Shaping an antibody against ferrous iron transport protein A

The starting design was an antibody Fv that sat against a loop and the adjoining helix of bacterial ferrous iron transport protein A. All structures here were modeled, and the effects on binding are estimates that no experiment has tested.

Target sequence: MLRPLSDLKSGERGIVRELQGGRRLAARLAGLGLTPGALVGVVHNYGRGPLTVAVLHTRVALGLGQAARVLVETTEAER

Starting design: VH: EVQLVQSGAEVKKPGESLRISCKGSGYNFAYSSIEWVRQMPGKGLEWMGDIDVYDSEITYSPSFQGHVTISADKSISTAYLQWSSLKASDTAMYYCARYTLSGGYGLAYWGQGTLVTVSS VL: DIVMTQTPLSLPVTPGEPASISCKSSQSFPNDYYEKYSLTWYLQKPGQSPQLLIYWISRRASGVPDRFSGSGSGTDFTLKISRVEAEDVGVYYCQNSSPNSLTFGQGTKLEIK

A model of the two together, with the target as the first chain:
Amino acid sequence: MLRPLSDLKSGERGIVRELQGGRRLAARLAGLGLTPGALVGVVHNYGRGPLTVAVLHTRVALGLGQAARVLVETTEAER
Amino acid sequence: EVQLVQSGAEVKKPGESLRISCKGSGYNFAYSSIEWVRQMPGKGLEWMGDIDVYDSEITYSPSFQGHVTISADKSISTAYLQWSSLKASDTAMYYCARYTLSGGYGLAYWGQGTLVTVSS
Amino acid sequence: DIVMTQTPLSLPVTPGEPASISCKSSQSFPNDYYEKYSLTWYLQKPGQSPQLLIYWISRRASGVPDRFSGSGSGTDFTLKISRVEAEDVGVYYCQNSSPNSLTFGQGTKLEIK
Repeated sequence: MLRPLSDLKSGERGIVRELQGGRRLAARLAGLGLTPGALVGVVHNYGRGPLTVAVLHTRVALGLGQAARVLVETTEAER
Repeated sequence: EVQLVQSGAEVKKPGESLRISCKGSGYNFAYSSIEWVRQMPGKGLEWMGDIDVYDSEITYSPSFQGHVTISADKSISTAYLQWSSLKASDTAMYYCARYTLSGGYGLAYWGQGTLVTVSS
Repeated sequence: DIVMTQTPLSLPVTPGEPASISCKSSQSFPNDYYEKYSLTWYLQKPGQSPQLLIYWISRRASGVPDRFSGSGSGTDFTLKISRVEAEDVGVYYCQNSSPNSLTFGQGTKLEIK
């Protein structure tokens, strides 16, 4: 199922399926490796402020507005 | 389904003001951006600028900076292109379009265009 | 900003014959991701809004016939039509995008002769 990346808990992972923003956001995220088909994991999500995510074992910080516009496919299984 | 519906054709005189609109539906307008493109009669496509609706960040092409104003109202899913004082050289077709990476990368969705005619 | 130069600007074609349009950028794309996402082709049929034709250099948009193909890399890109049909008449634009701008080529008018 597709969820905003900002809604994933610390430790959850998903596959990037959609980017909802415009071309500037898409280009910024692509430069970080957040492209359709990429595996992304949430390292830290405290519910407010930036998220820390892992893409290809590189950690990056995303603002909530950026992360809310990245839709990921997750498994139904949660931890 | 995604649609961009623009306001109707305008006939104006030099010096008059004008605001044309582009209403988006079938997607989350508040998270998107709108690009504006001019096509002068018999000429090619020219990018004018865009607005990221989420944070209201606006980028203008250098050729249009200071000549038009781009804005949006997320509460009614509408973007605007506006002149404070029209010139005859503003006679053109104006398109809004939506850039996306999710449905056919590039300007996948276009409005029907708004013809603006400025003549004395 | 990147300048996109199309050749030819006018392309008269006999129905059933192939057509080819060149698009050159003033700068090479810096990496494979930008190359894929930054080069797009549009068709504007007479009296219509532009429509997306090819994205990612070579991927056809939904509903685009397979007689259309795109290719290229670096600064040189090509749109080909294997057999031109009457409905293919219109103006073809290549387009580059960057974080700060979109740039169209000048257009190539395809006509039946």

Residues are numbered sequentially along each chain. Acidic heavy-chain residues formed salt bridges with target arginines: E35 with R23, D50 with R23 and R24, E57 with R24, and D52 with R69. The light-chain CDR3 backbone also hydrogen bonded to target R23, while heavy-chain L101 rested on target L19 and A26. Each candidate was built from, and compared with, the best design so far, called the working design.

The first substitution, light-chain Y37->T, replaced a tyrosine that only grazed target T35 and P36. It came out ahead in the prediction and was kept. Threonine made no lasting contact, but contacts appeared elsewhere, including a salt bridge from heavy-chain E57 to target R28. Removing the ring may have let the surfaces settle together.

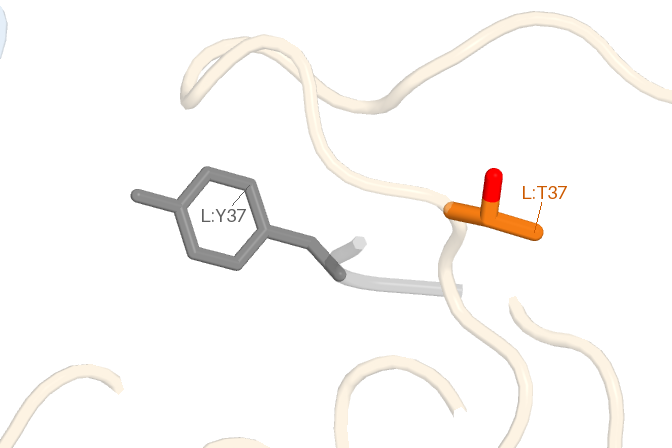
Light-chain Y37->T is overlaid on the new pose, with the old side chain gray and the new one orange; target residues, blue in other close-ups, are too distant to appear. Only one of the repeated predictions is pictured each time, with dashes for its possible hydrogen bonds; the discussion ignores those that don't recur across predictions.

Heavy-chain Y54->D exchanged a ring lying against target G65 and R69 for an acid. This was computed to be unfavorable. Aspartate formed a salt bridge with R69 but lost G65, suggesting that the ring's coverage was worth more than another charge pair.

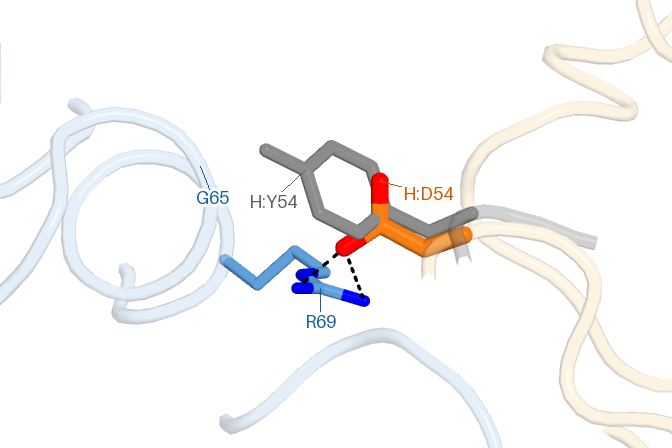
Heavy-chain Y54->D is shown with target G65 and R69.

Heavy-chain L101->W enlarged a residue that now touched target L19 and G22. The candidate came out about level and was not adopted. Tryptophan lay against target L19 and P36, but light-chain Y33 lost its contact with L19, so gains and losses may have cancelled.

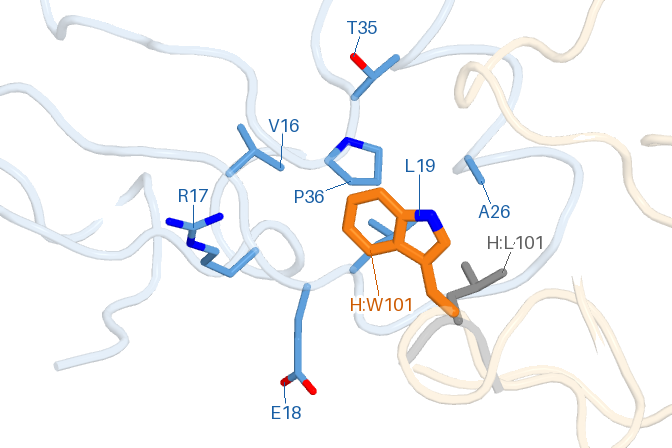
Heavy-chain L101->W is shown with target V16 through L19, A26, T35 and P36.

Heavy-chain S33->G removed a small side chain at the edge of target G21 and G22. It was predicted to be harmless but no improvement, and serine stayed. Glycine made no stable contact, though heavy-chain D55 gained a salt bridge to target R69. The serine probably contributed little in this pose.

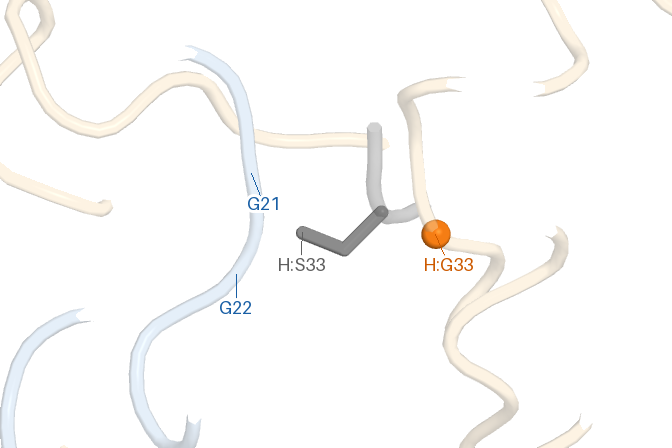
Heavy-chain S33->G appears beside target G21 and G22.

In heavy-chain S102->R / light-chain N100->I, the serine had brushed target E18, and the asparagine target R23 and R24. The pair was inferior by the score. Arginine made a salt bridge with E18, isoleucine remained peripheral, and light-chain P99 lost contact with R24. Either substitution could have been responsible, but exposed salt bridges often scarcely repay the cost of displacing water.

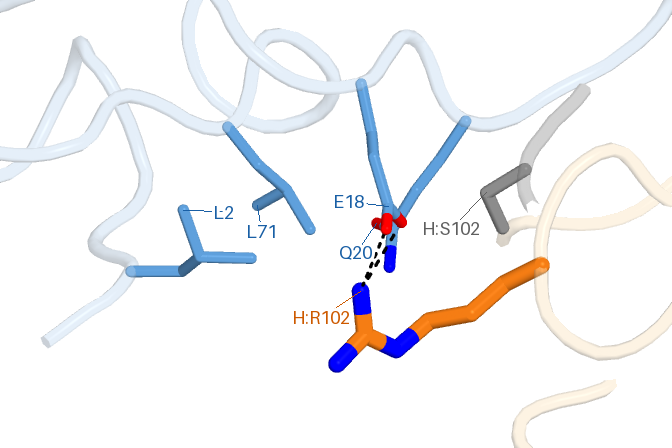
Heavy-chain S102->R is shown with target L2, E18, Q20 and L71.

Heavy-chain L101->W/G103->M changed the leucine on target L19 and G22 together with a glycine that had no regular partner. The combination was predicted to be helpful and became the working design. The pose shifted, and tryptophan spread across target V16, E18, L19, A26, L34, T35 and P36, a largely nonpolar patch suited to a broad ring. Methionine made no persistent contact. Since tryptophan alone had been neutral, replacing the flexible glycine may have reshaped the loop and seated the ring.

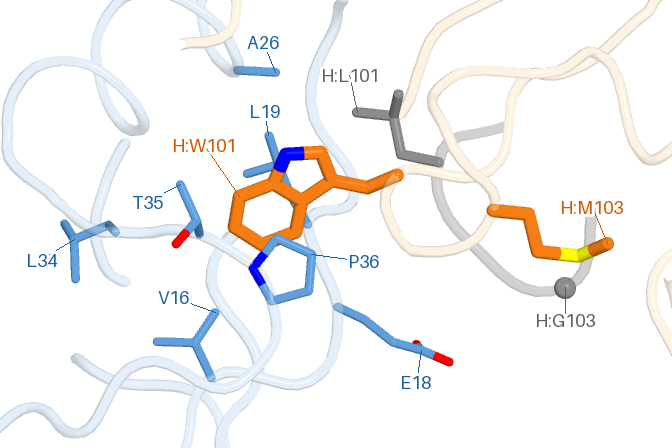
Heavy-chain L101->W/G103->M is shown with target V16, E18, L19, A26 and L34 through P36.

Next came heavy-chain Y31->F/S33->N/D52->S/T59->D. Y31 had touched target A68 and R69, and S33 had skimmed target Q20 through G22. D52 had bonded to target G22 and R69, and T59 to target R24. The candidate came out behind in the prediction. In a shifted pose, phenylalanine met Q20, asparagine met G22 and the new aspartate paired with R24. Losing the bonds from D52, and those from heavy-chain Y99 to the target backbone, plausibly outweighed these gains.

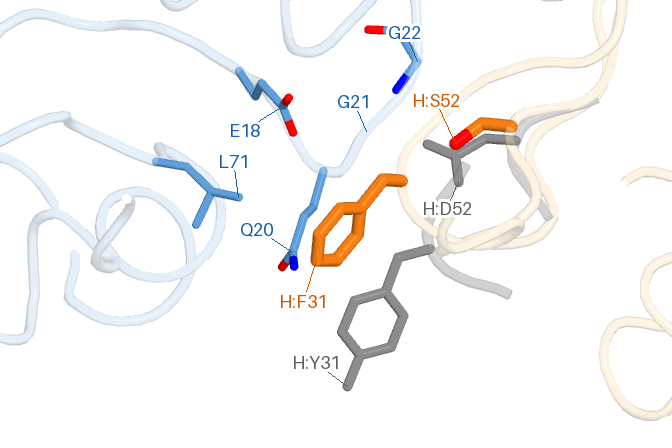
Heavy-chain Y31->F/D52->S is overlaid on the new pose near target E18, Q20, G21, G22 and L71.

Light-chain Y33->W/S98->E/P99->D/S101->D altered residues gathered around target R23. S98 and P99 had held it through their backbones, and Y33 and P99 had also touched target A27. The set was predicted to be harmful. Of the new residues, only D99 even grazed R23, and heavy-chain D50 lost its salt bridge to that arginine. Added negative charge apparently could not replace a well-shaped loop.

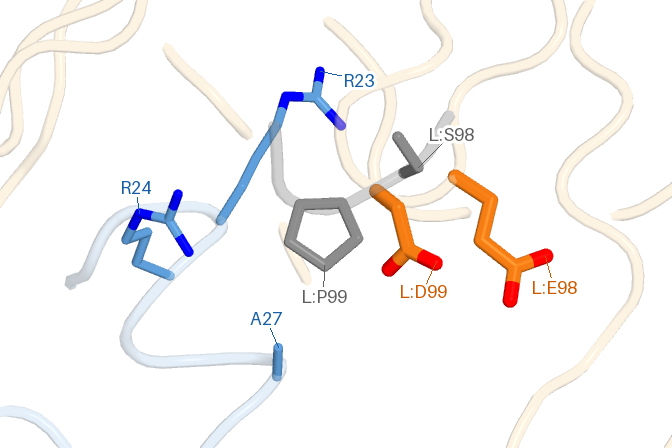
Light-chain S98->E/P99->D is shown with target R23, R24 and A27.

Light-chain L102->I moved a branch in a side chain resting on target R23. It proved inferior by the score. Isoleucine still touched R23, but heavy-chain Y99 lost its hydrogen bonds to the backbone of target G21 and G22. The cost therefore seemed indirect and might depend on the surrounding residues.

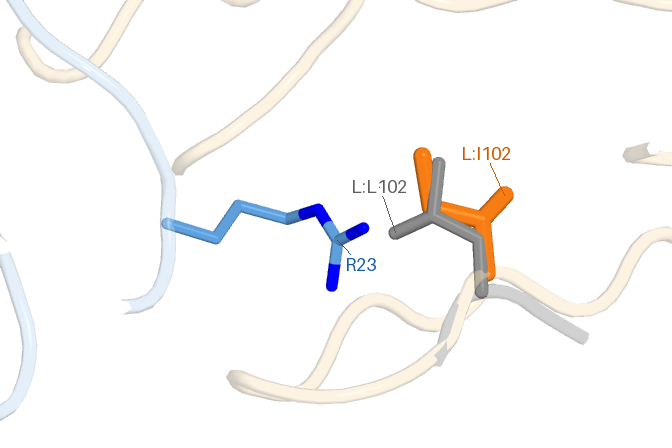
Light-chain L102->I appears beside target R23.

Heavy-chain Y99->G / light-chain L102->I repeated that substitution and removed the tyrosine covering target G21 through R23. The prediction was essentially unchanged, and neither was kept. Isoleucine stayed on R23 and glycine had no lasting partner, but heavy-chain Y105 took up hydrogen bonds to the G21 and G22 backbone, perhaps standing in for the missing ring.

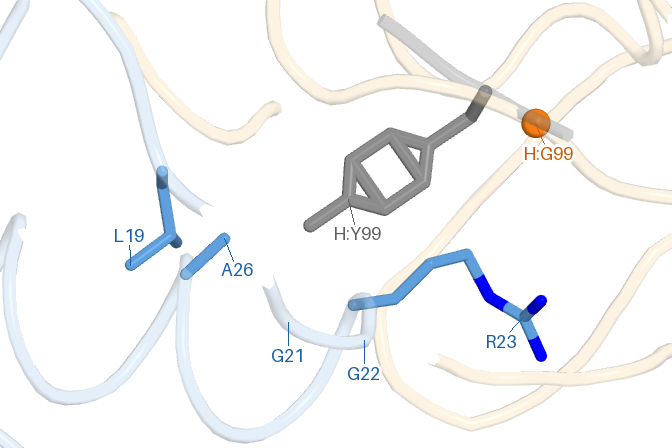
Heavy-chain Y99->G is shown with target L19, G21 through R23, and A26.

Another candidate combined heavy-chain S32->H/D50->Y with light-chain Y34->L/L102->I. S32 had hydrogen bonded to target Q20, D50 and L102 had engaged target R23, and Y34 had lain on target A30 and G31. This was computed to be favorable, and all four substitutions entered the working design. Histidine only brushed target L19, leucine reached target L56, and isoleucine remained on R23. The new tyrosine lay against R23 and hydrogen bonded to the backbone of target R24. Arginine's flat guanidinium group and aliphatic stem suit aromatic neighbors, though this candidate alone could not assign the credit.

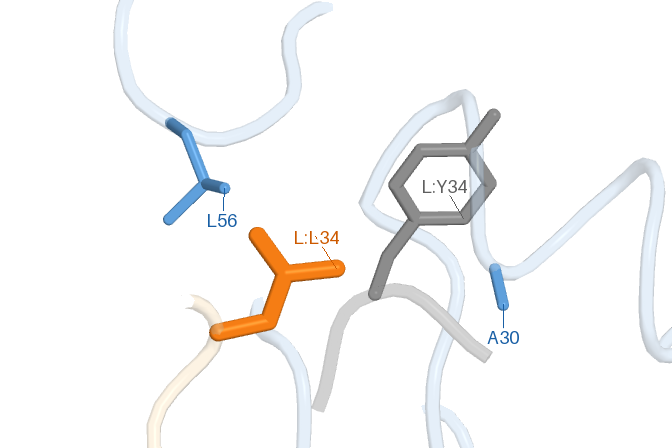
Light-chain Y34->L is overlaid on the new pose with target A30 and L56.

Heavy-chain Y50->D then reverted only the tyrosine on target R23 and R24. The reversion came out behind in the prediction. Aspartate regained its salt bridge with R23 but gave up the packing and the backbone hydrogen bond. Tyrosine was thus preferred in this setting, possibly because heavy-chain E35 already balanced the arginine's charge.

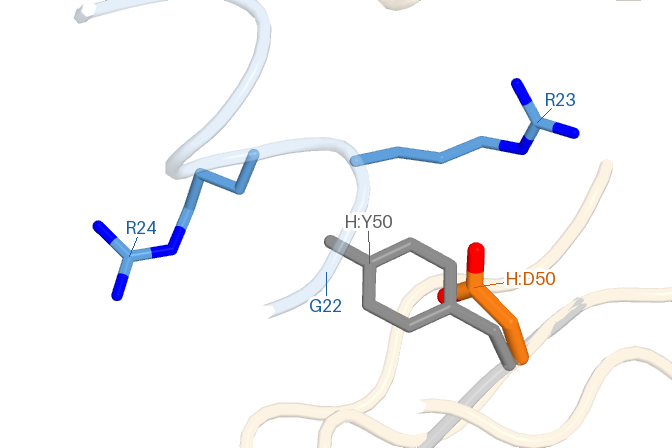
Heavy-chain Y50->D is shown with target G22, R23 and R24.

In heavy-chain Y31->I/D52->Q/D55->W/L107->E, the tyrosine had touched target Q20, both aspartates had paired with target R69, and the leucine had lightly met target R23. D52 had also held the target's glycine loop. The candidate was predicted to be very harmful, and no reliable pose emerged. Removing the acids around R69 was a plausible cause, but there were no trustworthy new contacts to confirm it.

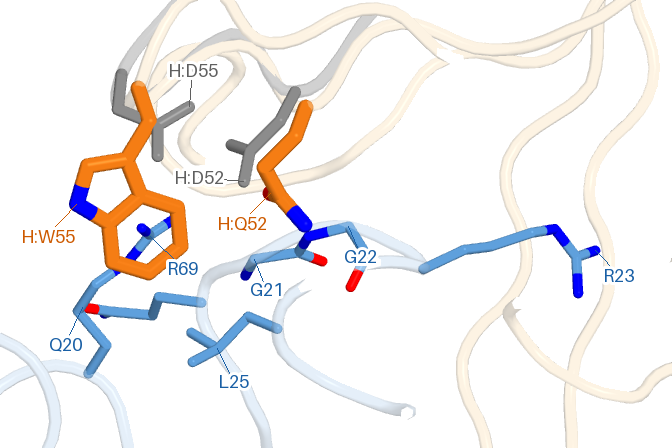
Heavy-chain D52->Q/D55->W is laid onto the working design's pose near target Q20 through R23, L25 and R69.

Heavy-chain Y50->D / light-chain L34->F replaced the tyrosine on target R23 and R24 and the leucine on target L56. The pair was computed to be unfavorable. The pose moved, aspartate again paired with R23, and phenylalanine found no stable partner. Lost packing probably contributed, although the reversion had been unfavorable alone, leaving phenylalanine's share uncertain.

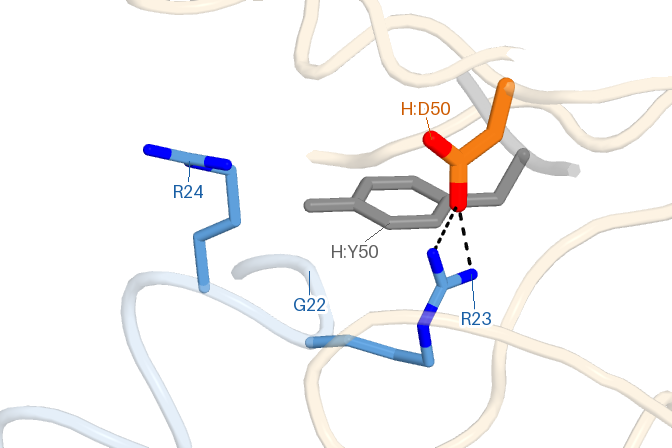
The heavy-chain Y50->D substitution of this pair appears with target G22, R23 and R24.

Heavy-chain S33->R / light-chain S97->D placed charges where the first serine had hydrogen bonded to the backbone of target G21 and G22, and the second, through its own backbone, to target R23. This candidate fell far behind in the prediction and could not be placed with confidence, so contacts could not explain the result. A long, positive side chain may have crowded the loop and repelled the target's arginines.

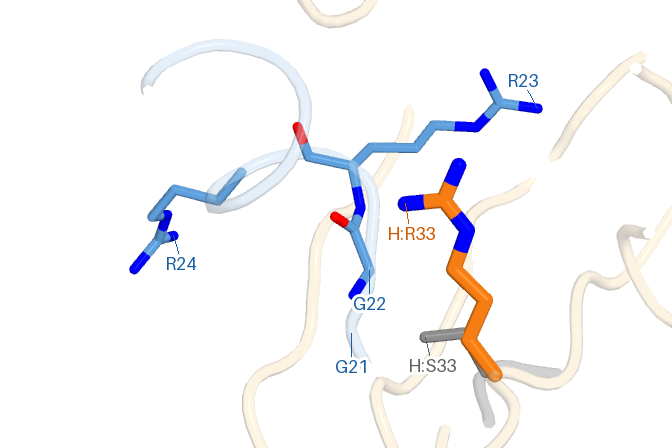
Heavy-chain S33->R is laid onto the working design's pose beside target G21 through R24.

The best design overall carried heavy-chain S32->H/D50->Y/L101->W/G103->M and light-chain Y34->L/Y37->T/L102->I. It was far superior to the start by the score, with moderate confidence in its predicted interface.

Final design: VH: EVQLVQSGAEVKKPGESLRISCKGSGYNFAYHSIEWVRQMPGKGLEWMGYIDVYDSEITYSPSFQGHVTISADKSISTAYLQWSSLKASDTAMYYCARYTWSMGYGLAYWGQGTLVTVSS VL: DIVMTQTPLSLPVTPGEPASISCKSSQSFPNDYLEKTSLTWYLQKPGQSPQLLIYWISRRASGVPDRFSGSGSGTDFTLKISRVEAEDVGVYYCQNSSPNSITFGQGTKLEIK

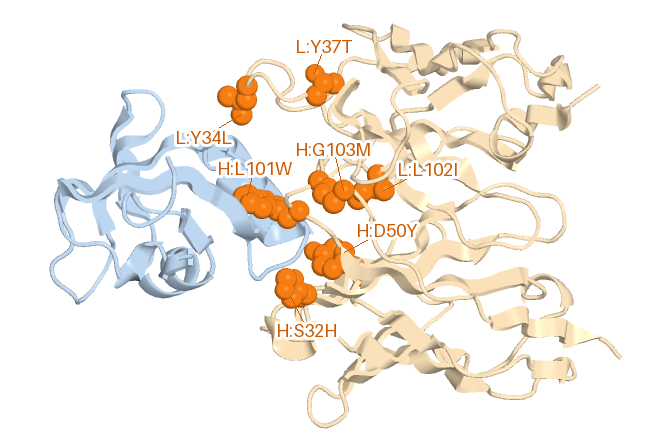
The final complex is shown with the target pale blue, the binder pale orange and the substituted side chains as orange spheres.

Taken together, the predictions favored surrounding target R23 with mixed chemistry: an acid at heavy-chain E35, an aromatic ring at heavy-chain Y50, nonpolar packing from light-chain P99 and I102, and backbone hydrogen bonds from heavy-chain Y105 and light-chain S97. Target R24 was met by heavy-chain E57 and T59, and target R69 by the heavy-chain acids D52 and D55 and the ring of Y54. The target patch around L19 and P36 suited heavy-chain W101 when M103 accompanied it, while target G21 and G22 took hydrogen bonds from short polar side chains at heavy-chain 33 and 52.

The predictions argued against trading the rings at heavy-chain 50 and 54 for acids, even where a salt bridge resulted. They also disfavored combinations that added acids to the light-chain CDR3, stripped the acids from around target R69, or put a bulky positive residue against the glycine loop.